User: A phenylalanine stands out from a strand beside a charged helical patch on my target, dihydroneopterin aldolase from Gallionellaceae. How does my antibody Fv meet this site?

Target: MPHVQRHEGIKLFAIIGVYEWEREAVRPLVFDVQLASERPLDLDRVEVAGRLSDWLIPCRYRLLEAQAEYLAQCMFRHWACSRVVLGIEKPGALGELARVGIRIARTR

Starting design: VH: QVQLVQSGAEVKKPGASVKVSCKAFGYTFTEYIIHWVRQAPGQGLEWVGWIHPKKGITNYAQKFQGRVTMTRDTSISTAYMELSRLRSDDTAVYYCARFDSALLRIDIWGQGTMVTVSS VL: DIQMTQSPSSVSASVGDRVTIACRASESIDFGINWYQQRPGKAPQLLIYAASRLQSGVPSRFSGSGSGTDFTLTINSLQPEDFATYYCQQAIVPFVTFGGGTKLEIK

The two are predicted to dock like this:
């Protein structure tokens, strides 16, 4: 009986990467968020984007995996959700021919 | 009442530095980003950068990298912007503004500080 | 960097008119656009955030629309106090970029 909501294609900016040039400026990241909950959360896209943006401010992770894990835990702490599916993509990290990304799924 | 109050007008010579203050009232200073935006006479708005007061994290527009420093003193709820090596085209009104990152909006502006750079 | 192209640069209109101001982003910003009013000699004031959401205390004659790259601010039934310059802004943290502004002059 879980309620599922999807918020896909949220574009935000953060510092991410292992190379010096990647860490001198923020860069776009594209987020796909799926939340499952036992009760309706009724989160709108602005609220999801705003919370992600707020959580990204202190982030200085080198790897998308570490960033995704951190954000999933933020979602569990902030929302009464039981499962999170989070996709993060670095557009243009390997040029137009490839996109670097990760997708994780976590259950409380 | 939520408001931002800035320091008074400054007149500087080329090559000098200026430090503008922005004191926050009526809200938890450490929870909101402060943006700095300037406006040259008769011109549009130009973003200078932001500071998040909690940890002092900053981000500057590339045009100002190396010349601007944004700081804060959380004990007196005050943000600062210092611009060095001033030139005449830095003559502008400098605004501080509160940003609510949860809703992606600038909702409160300071009154502005006129900085005039002339020889 | 995301450039915001705002048009027209100026417009003259009469009290009671409907005015539409356009803003185009150089790449998709989804809903990440805000609109500000700046009266002469005053700081800017927020009108619209998240493309279409009205800031508290802003009259209902103001509305915003659009998504992706093309956005508009509409003022229905223009009032004398609406004489001002209007700016669009993309505010996806940490980048902030303003449009060039639209000066609204009342005939």
């Amino acid at each position: 009986m879980p309620h599922v909501q999807r918020h896909e294609g949220i574009k935000l900016f953060a510092i991410i990467g292992v190379y010096e040039w990647e860490r001198e400026a923020v860069r776009p990241l594209v987020f796909d968020v799926q939340l499952a909950s036992e009760r309706p959360l009724d989160l709108d896209r602005v609220e999801v984007a705003g919370r992600l943006s707020d959580w990204l401010i202190p982030c200085r992770y080198r790897l998308l995996e570490a960033q995704a894990e951190y954000l999933a835990q933020c979602m569990f702490r902030h929302w009464a959700c039981s499962r999170v599916v989070l996709g993060i993509e670095k557009p243009g990290a390997l040029g137009e021919l490839a996109r670097v990304g990760i997708r994780i799924a976590r259950t409380r | 009442q939520v408001q931002l109050v800035q320091s008074g007008a400054e007149v500087k010579k080329p090559g000098a530095s200026v430090k503008v203050s922005c004191k926050a009232f009526g809200y938890t200073f450490t929870e909101y980003i402060i943006h700095w935006v300037r406006q040259a006479p008769g011109q549009g708005l130009e973003w200078v950068g932001w500071i998040h007061p909690k940890k002092g994290i900053t981000n500057y527009a590339q045009k100002f990298q190396g010349r601007v420093t944004m700081t804060r003193d959380t004990s007196i709820s005050t943000a600062y912007m210092e611009l060095s090596r001033l030139r005449s085209d830095d003559t502008a009104v400098y605004y501080c503004a509160r940003f609510d990152s949860a809703l992606l909006r600038i909702d409160i502006w300071g009154q502005g500080t006129m900085v005039t750079v002339s020889s | 960097d995301i450039q915001m192209t705002q048009s027209p640069s100026s417009v003259s209109a009469s009290v009671g008119d409907r005015v539409t101001i356009a803003c185009r982003a150089s790449e998709s910003i989804d809903f990440g656009i805000n609109w500000y009013q700046q009266r002469p000699g005053k700081a800017p004031q927020l009108l619209i955030y998240a493309a279409s959401r009205l800031q508290s205390g802003v009259p209902s004659r103001f509305s915003g629309s659009g998504s992706g790259t093309d956005f508009t601010l509409t003022i229905n039934s223009l009032q004398p106090e609406d004489f001002a310059t209007y700016y669009c802004q993309q505010a996806i943290v940490p980048f902030v970029t303003f449009g060039g502004g639209t000066k609204l002059e009342i005939k």

Expert: Every structure and outcome here is a computed prediction, untested by experiment. H: and L: mark the binder's heavy and light chains, target residues have no prefix, and numbering is sequential along each chain.

That phenylalanine, Phe13, lies against L:Ile2, L:Ile92 and L:Pro94. The light chain also covers Val46 and forms salt bridges with Lys11, Asp44 and Arg45. The heavy chain rests on Ile57 and Pro58 and hydrogen-bonds to Asp54.

User: Should I prioritize L:R53E when choosing which binders to make?

Expert: No, predicted binding falls sharply. In the starting design, L:Arg53 in CDR-L2 forms a salt bridge with Asp44 and leans on Val46. The variant has no reliable pose, but glutamate probably turns attraction to Asp44 into repulsion. The start remains the running best.

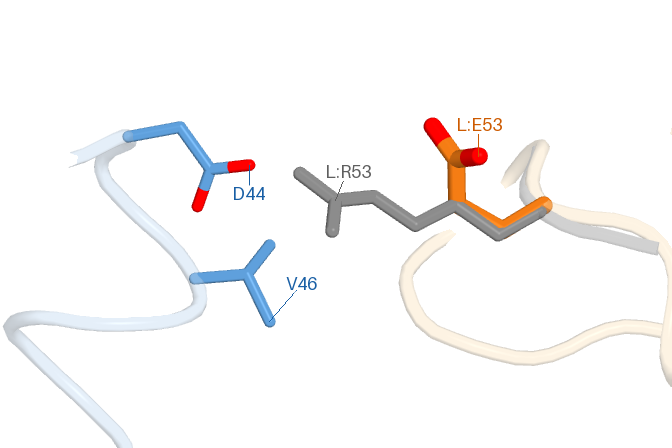
L:R53E near Asp44 and Val46, overlaid on the earlier pose, with the old side chain gray, the new one orange and target residues blue. These views use one predicted model apiece and draw its polar contacts as dashes; a bond that most other predictions lack is treated as absent in the text.

User: What's the binding verdict on L:F95V?

Expert: Indifferent, with no real change predicted. L:Phe95 in CDR-L3 touches Val26, while the smaller valine finds no lasting contact. The ring seems to contribute little here, and the running best stands.

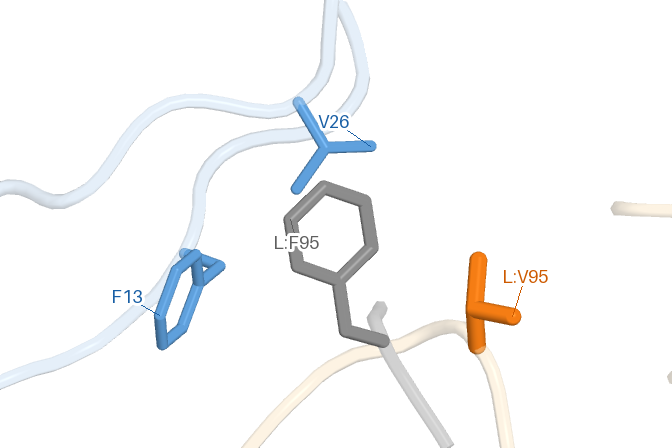
L:F95V with target residues Phe13 and Val26.

User: If we make L:A50S, do we lose affinity?

Expert: Yes, predicted affinity falls. L:Ala50 in CDR-L2 sits against Val46, and with serine the binder cannot be placed confidently. A hydroxyl may be costly to bury against that nonpolar side chain, so alanine stays.

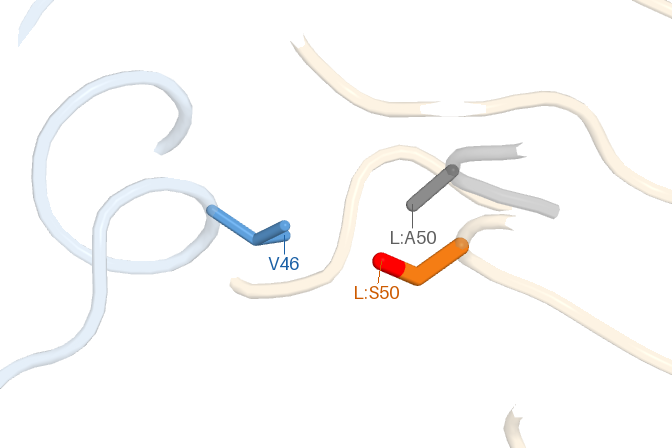
L:A50S with target residue Val46.

User: Should I prioritize H:H52K/L:I33V?

Expert: Yes, modelled binding rises, making this the running best. In CDR-H2, H:His52 rests on Ile57, whereas lysine forms a salt bridge with Asp54. Neither L:Ile33 nor L:Val33 in CDR-L1 steadily touches the target, but nearby L:Glu27 gains contact with Phe13, and L:Ser28 gains a backbone hydrogen bond to Lys11. The salt bridge is a plausible cause, though this trial cannot separate the two replacements.

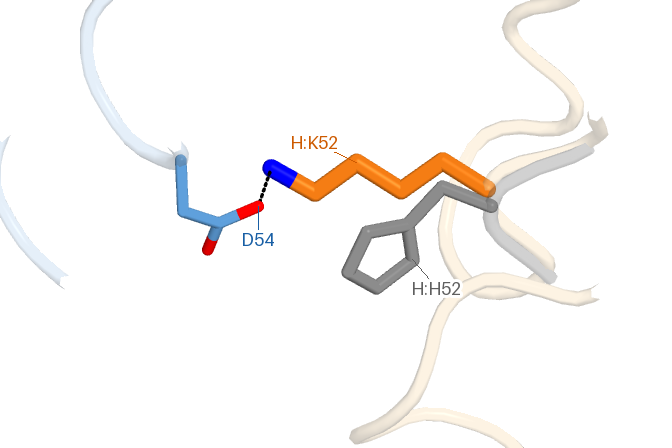
H:H52K with target residue Asp54, the old binder overlaid on the new pose.

User: What's the verdict on H:A102T?

Expert: Unfavorable, with much weaker binding predicted. H:Ala102 in CDR-H3 shares a backbone-to-backbone hydrogen bond with Glu47, while threonine lies against Arg51 instead. Its branched side chain may keep the loop from settling close to the helix. Alanine stays.

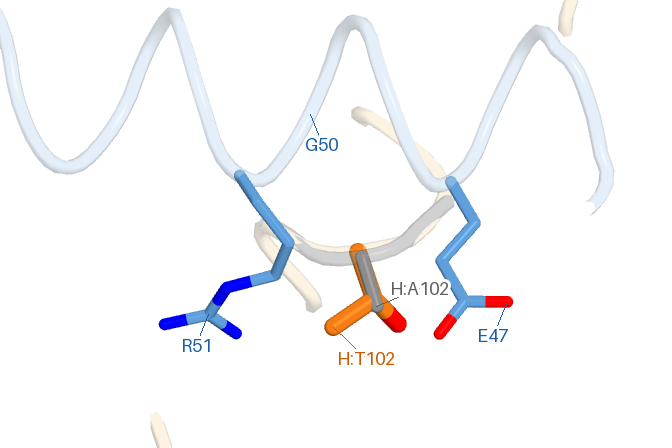
H:A102T with target residues Glu47, Gly50 and Arg51.

User: Does H:K52F cost us affinity?

Expert: Yes, computed affinity drops steeply. Phenylalanine cannot reproduce the salt bridge from H:Lys52 to Asp54, which is a likely reason, although there is no trustworthy pose to inspect. The running best keeps lysine.

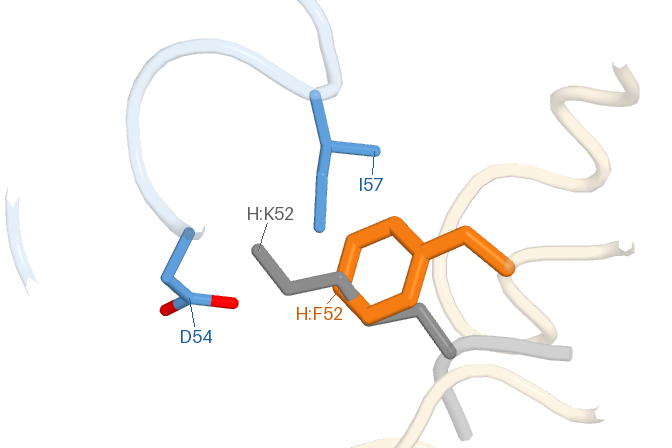
H:K52F with target residues Asp54 and Ile57.

User: Does H:S101K deserve priority?

Expert: No, binding is expected to fall. H:Ser101 in CDR-H3 sits against Asp54. Lysine keeps that contact and adds a salt bridge, but it also brings positive charge near Arg51, and the backbone bond between H:Ala102 and Glu47 disappears. Those costs apparently outweigh the new pairing, so serine stays.

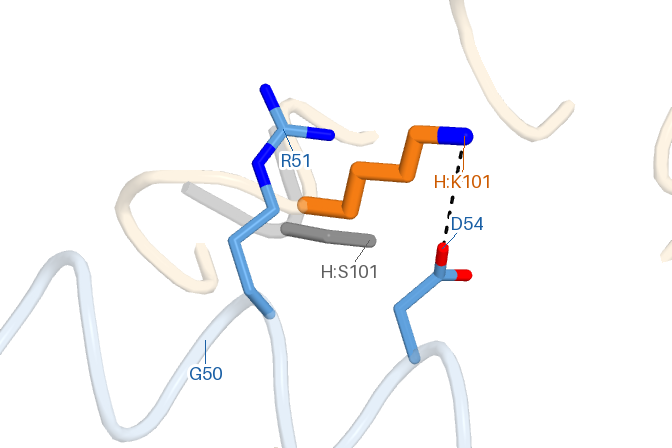
H:S101K with target residues Gly50, Arg51 and Asp54.

User: What's the binding verdict on L:V93S?

Expert: Favorable, with stronger predicted binding, so it joins the running best. Both valine and serine at this CDR-L3 position contact Phe13. The differences appear in the heavy chain, where H:Ser101 gains a hydrogen bond to Asp54 and H:Ala102 loses its bond to Glu47. The binder may sit a little differently, but these contacts do not clearly explain the gain.

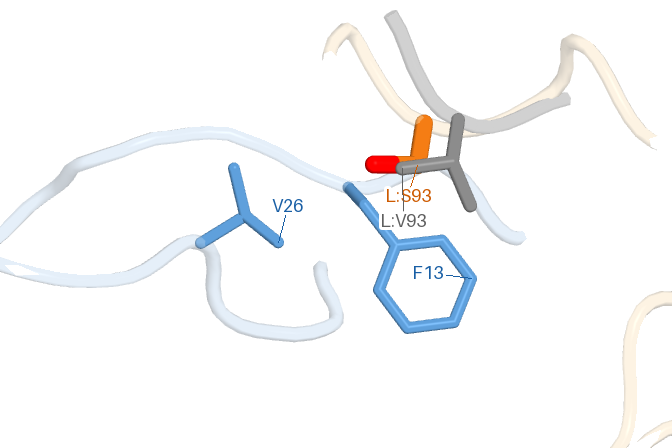
L:V93S with target residues Phe13 and Val26.

User: If we make H:L104S/L:G32N, do we lose affinity?

Expert: Yes, modelled affinity falls, and neither replacement is kept. H:Leu104 in CDR-H3 covers Gly50, which serine only grazes. Neither L:Gly32 nor L:Asn32 in CDR-L1 holds a target contact, but neighboring L:Phe31 loses touch with Ala49. Leucine may fill the space that Gly50 leaves on the helix, or asparagine may disturb CDR-L1, so either replacement could be responsible.

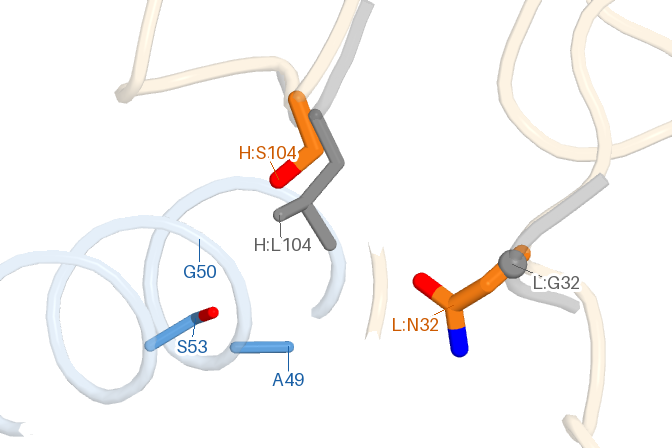
H:L104S/L:G32N with target residues Ala49, Gly50 and Ser53.

User: Should I prioritize L:S28V?

Expert: There's no particular reason to, as predicted binding is about the same. Serine and valine at this CDR-L1 position both make the backbone hydrogen bond to Lys11, which may be why the side chain matters little. The hydrogen bond from H:Ser101 to Asp54 vanishes without evident cost. The running best is unchanged.

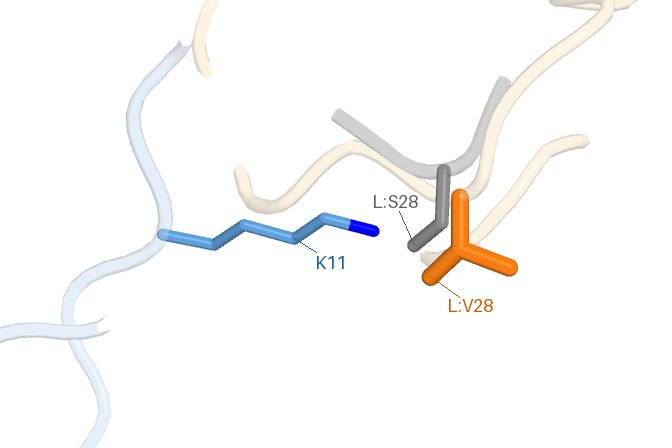
L:S28V with target residue Lys11.

User: What's the verdict on L:R53H?

Expert: Unfavorable, with far weaker computed binding. Histidine loses the salt bridge from L:Arg53 to Asp44 and only brushes Val46. A salt bridge gained between L:Asp30 and Arg45 does not compensate. Histidine is shorter and mostly neutral, so together with the glutamate trial this suggests that the position needs arginine's reach and positive charge. Arginine stays.

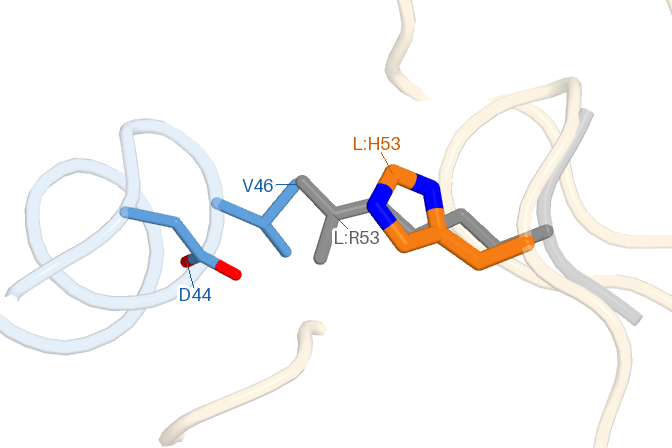
L:R53H with target residues Asp44 and Val46.

User: Do we lose affinity with L:D30E?

Expert: No, we are predicted to gain it, and this becomes the running best. L:Asp30 in CDR-L1 pairs with Arg45 in the starting design, but going into this trial it only skims Gly9 and Lys11. Glutamate makes the Arg45 salt bridge, probably helped by its extra methylene group. L:Pro94 also gains contact with Ile15 and L:Phe95 with Glu24, while H:Ser101 loses its hydrogen bond to Asp54.

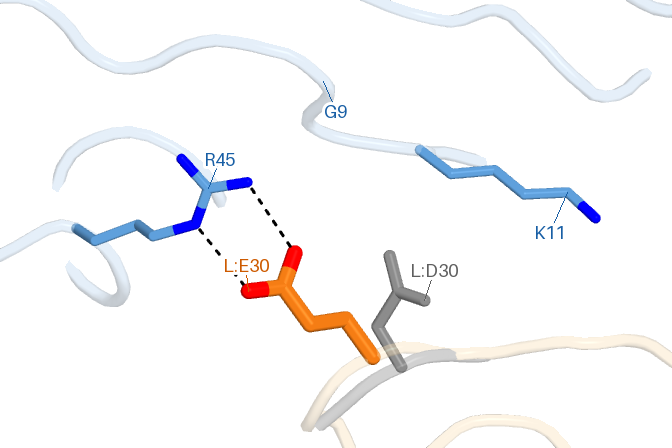
L:D30E with target residues Gly9, Lys11 and Arg45.

User: Is H:L103A one to prioritize?

Expert: Not particularly, since expected binding hardly moves. H:Leu103 in CDR-H3 only grazes Asp44 and Val46, and alanine still brushes Val46, so there seems to be little packing to lose. The running best keeps leucine.

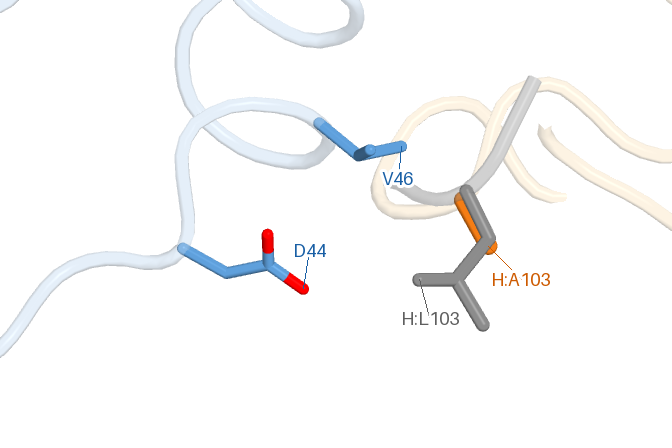
H:L103A with target residues Asp44 and Val46.

User: What's the binding verdict on H:A102S?

Expert: Indifferent, with modelled binding essentially unchanged. The running best again shows the backbone bond from H:Ala102 to Glu47, and serine preserves it, although H:Lys52 loses a contact it now has with Ile57. Since serine also carries a hydroxyl, threonine's penalty more likely comes from its branching and bulk. The replacement is not carried forward.

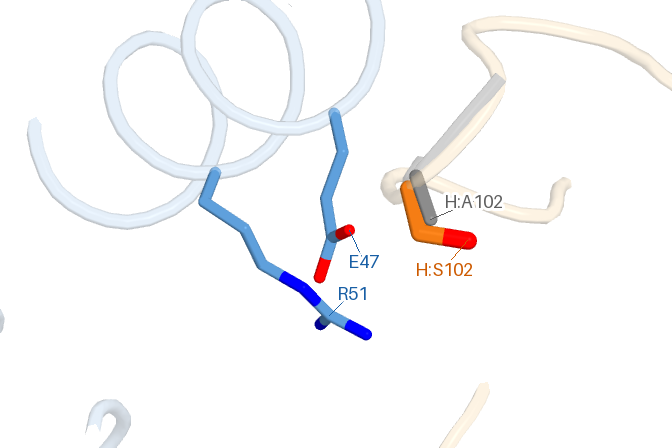
H:A102S with target residues Glu47 and Arg51.

User: If we make H:K52Y/H:A102S, do we lose affinity?

Expert: Yes, predicted affinity falls a long way, so the running best stands. H:Tyr52 keeps lysine's contact with Ile57 but loses the Asp54 salt bridge. H:Ser102 lacks the Glu47 backbone bond and merely skims the helix. Contacts also vanish between H:Trp50 and Ile57, L:Ile29 and Phe13, and L:Phe95 and Glu24, while H:Ile33 meets Ile57 and H:Ser101 hydrogen-bonds to Asp54. Because H:A102S alone is tolerated, suspicion falls on the tyrosine, echoing the phenylalanine trial, though the replacements may interact.

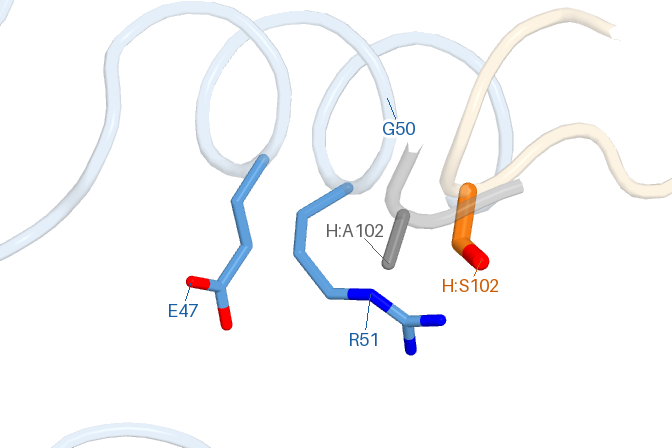
H:A102S in the paired trial, with target residues Glu47, Gly50 and Arg51.

User: Which design is best overall?

Expert: The one carrying H:H52K/L:D30E/L:I33V/L:V93S. It is predicted to bind far better than the start, and its interface is modelled with confidence.

Final design: VH: QVQLVQSGAEVKKPGASVKVSCKAFGYTFTEYIIHWVRQAPGQGLEWVGWIKPKKGITNYAQKFQGRVTMTRDTSISTAYMELSRLRSDDTAVYYCARFDSALLRIDIWGQGTMVTVSS VL: DIQMTQSPSSVSASVGDRVTIACRASESIEFGVNWYQQRPGKAPQLLIYAASRLQSGVPSRFSGSGSGTDFTLTINSLQPEDFATYYCQQAISPFVTFGGGTKLEIK

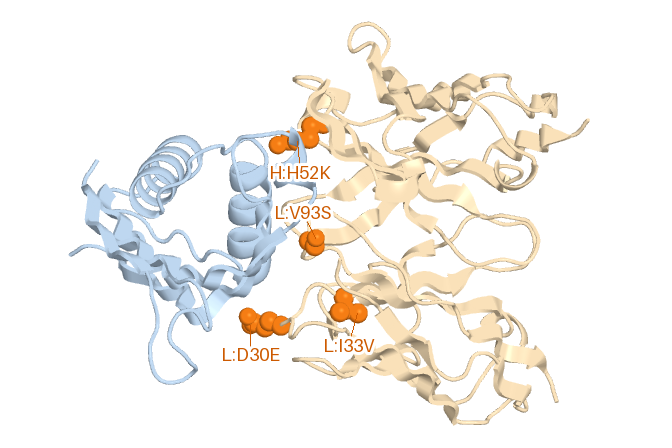
The whole final complex, with the target pale blue, the binder pale orange and side chains that differ from the start as orange spheres.

User: What does this target want from a binder?

Expert: The predictions favor long, charged side chains that reach opposite charges: L:Arg53 for Asp44, H:Lys52 for Asp54 and L:Glu30 for Arg45. These accompany nonpolar packing, with L:Phe31 and L:Ala50 on Val46, H:Trp50 on Ile57 and H:Leu104 over Gly50. Phe13 sits among light-chain residues including L:Ile2, L:Ile29, L:Ile92 and L:Pro94, with the small L:Ser93 preferred to valine. Many of those packing roles rest on the modelled structure alone.

They also favor small residues where CDR-H3 meets the helix, namely H:Ser101 and either alanine or serine at H:102. There appears to be some latitude at L:28, L:95 and H:103.

They argue against glutamate or histidine at L:53, an aromatic ring in place of H:Lys52, a hydroxyl at L:50, branching at H:102 and the H:L104S/L:G32N pair. They also disfavor positive charge at H:101, where a salt bridge to Asp54 comes with a like charge next to Arg51.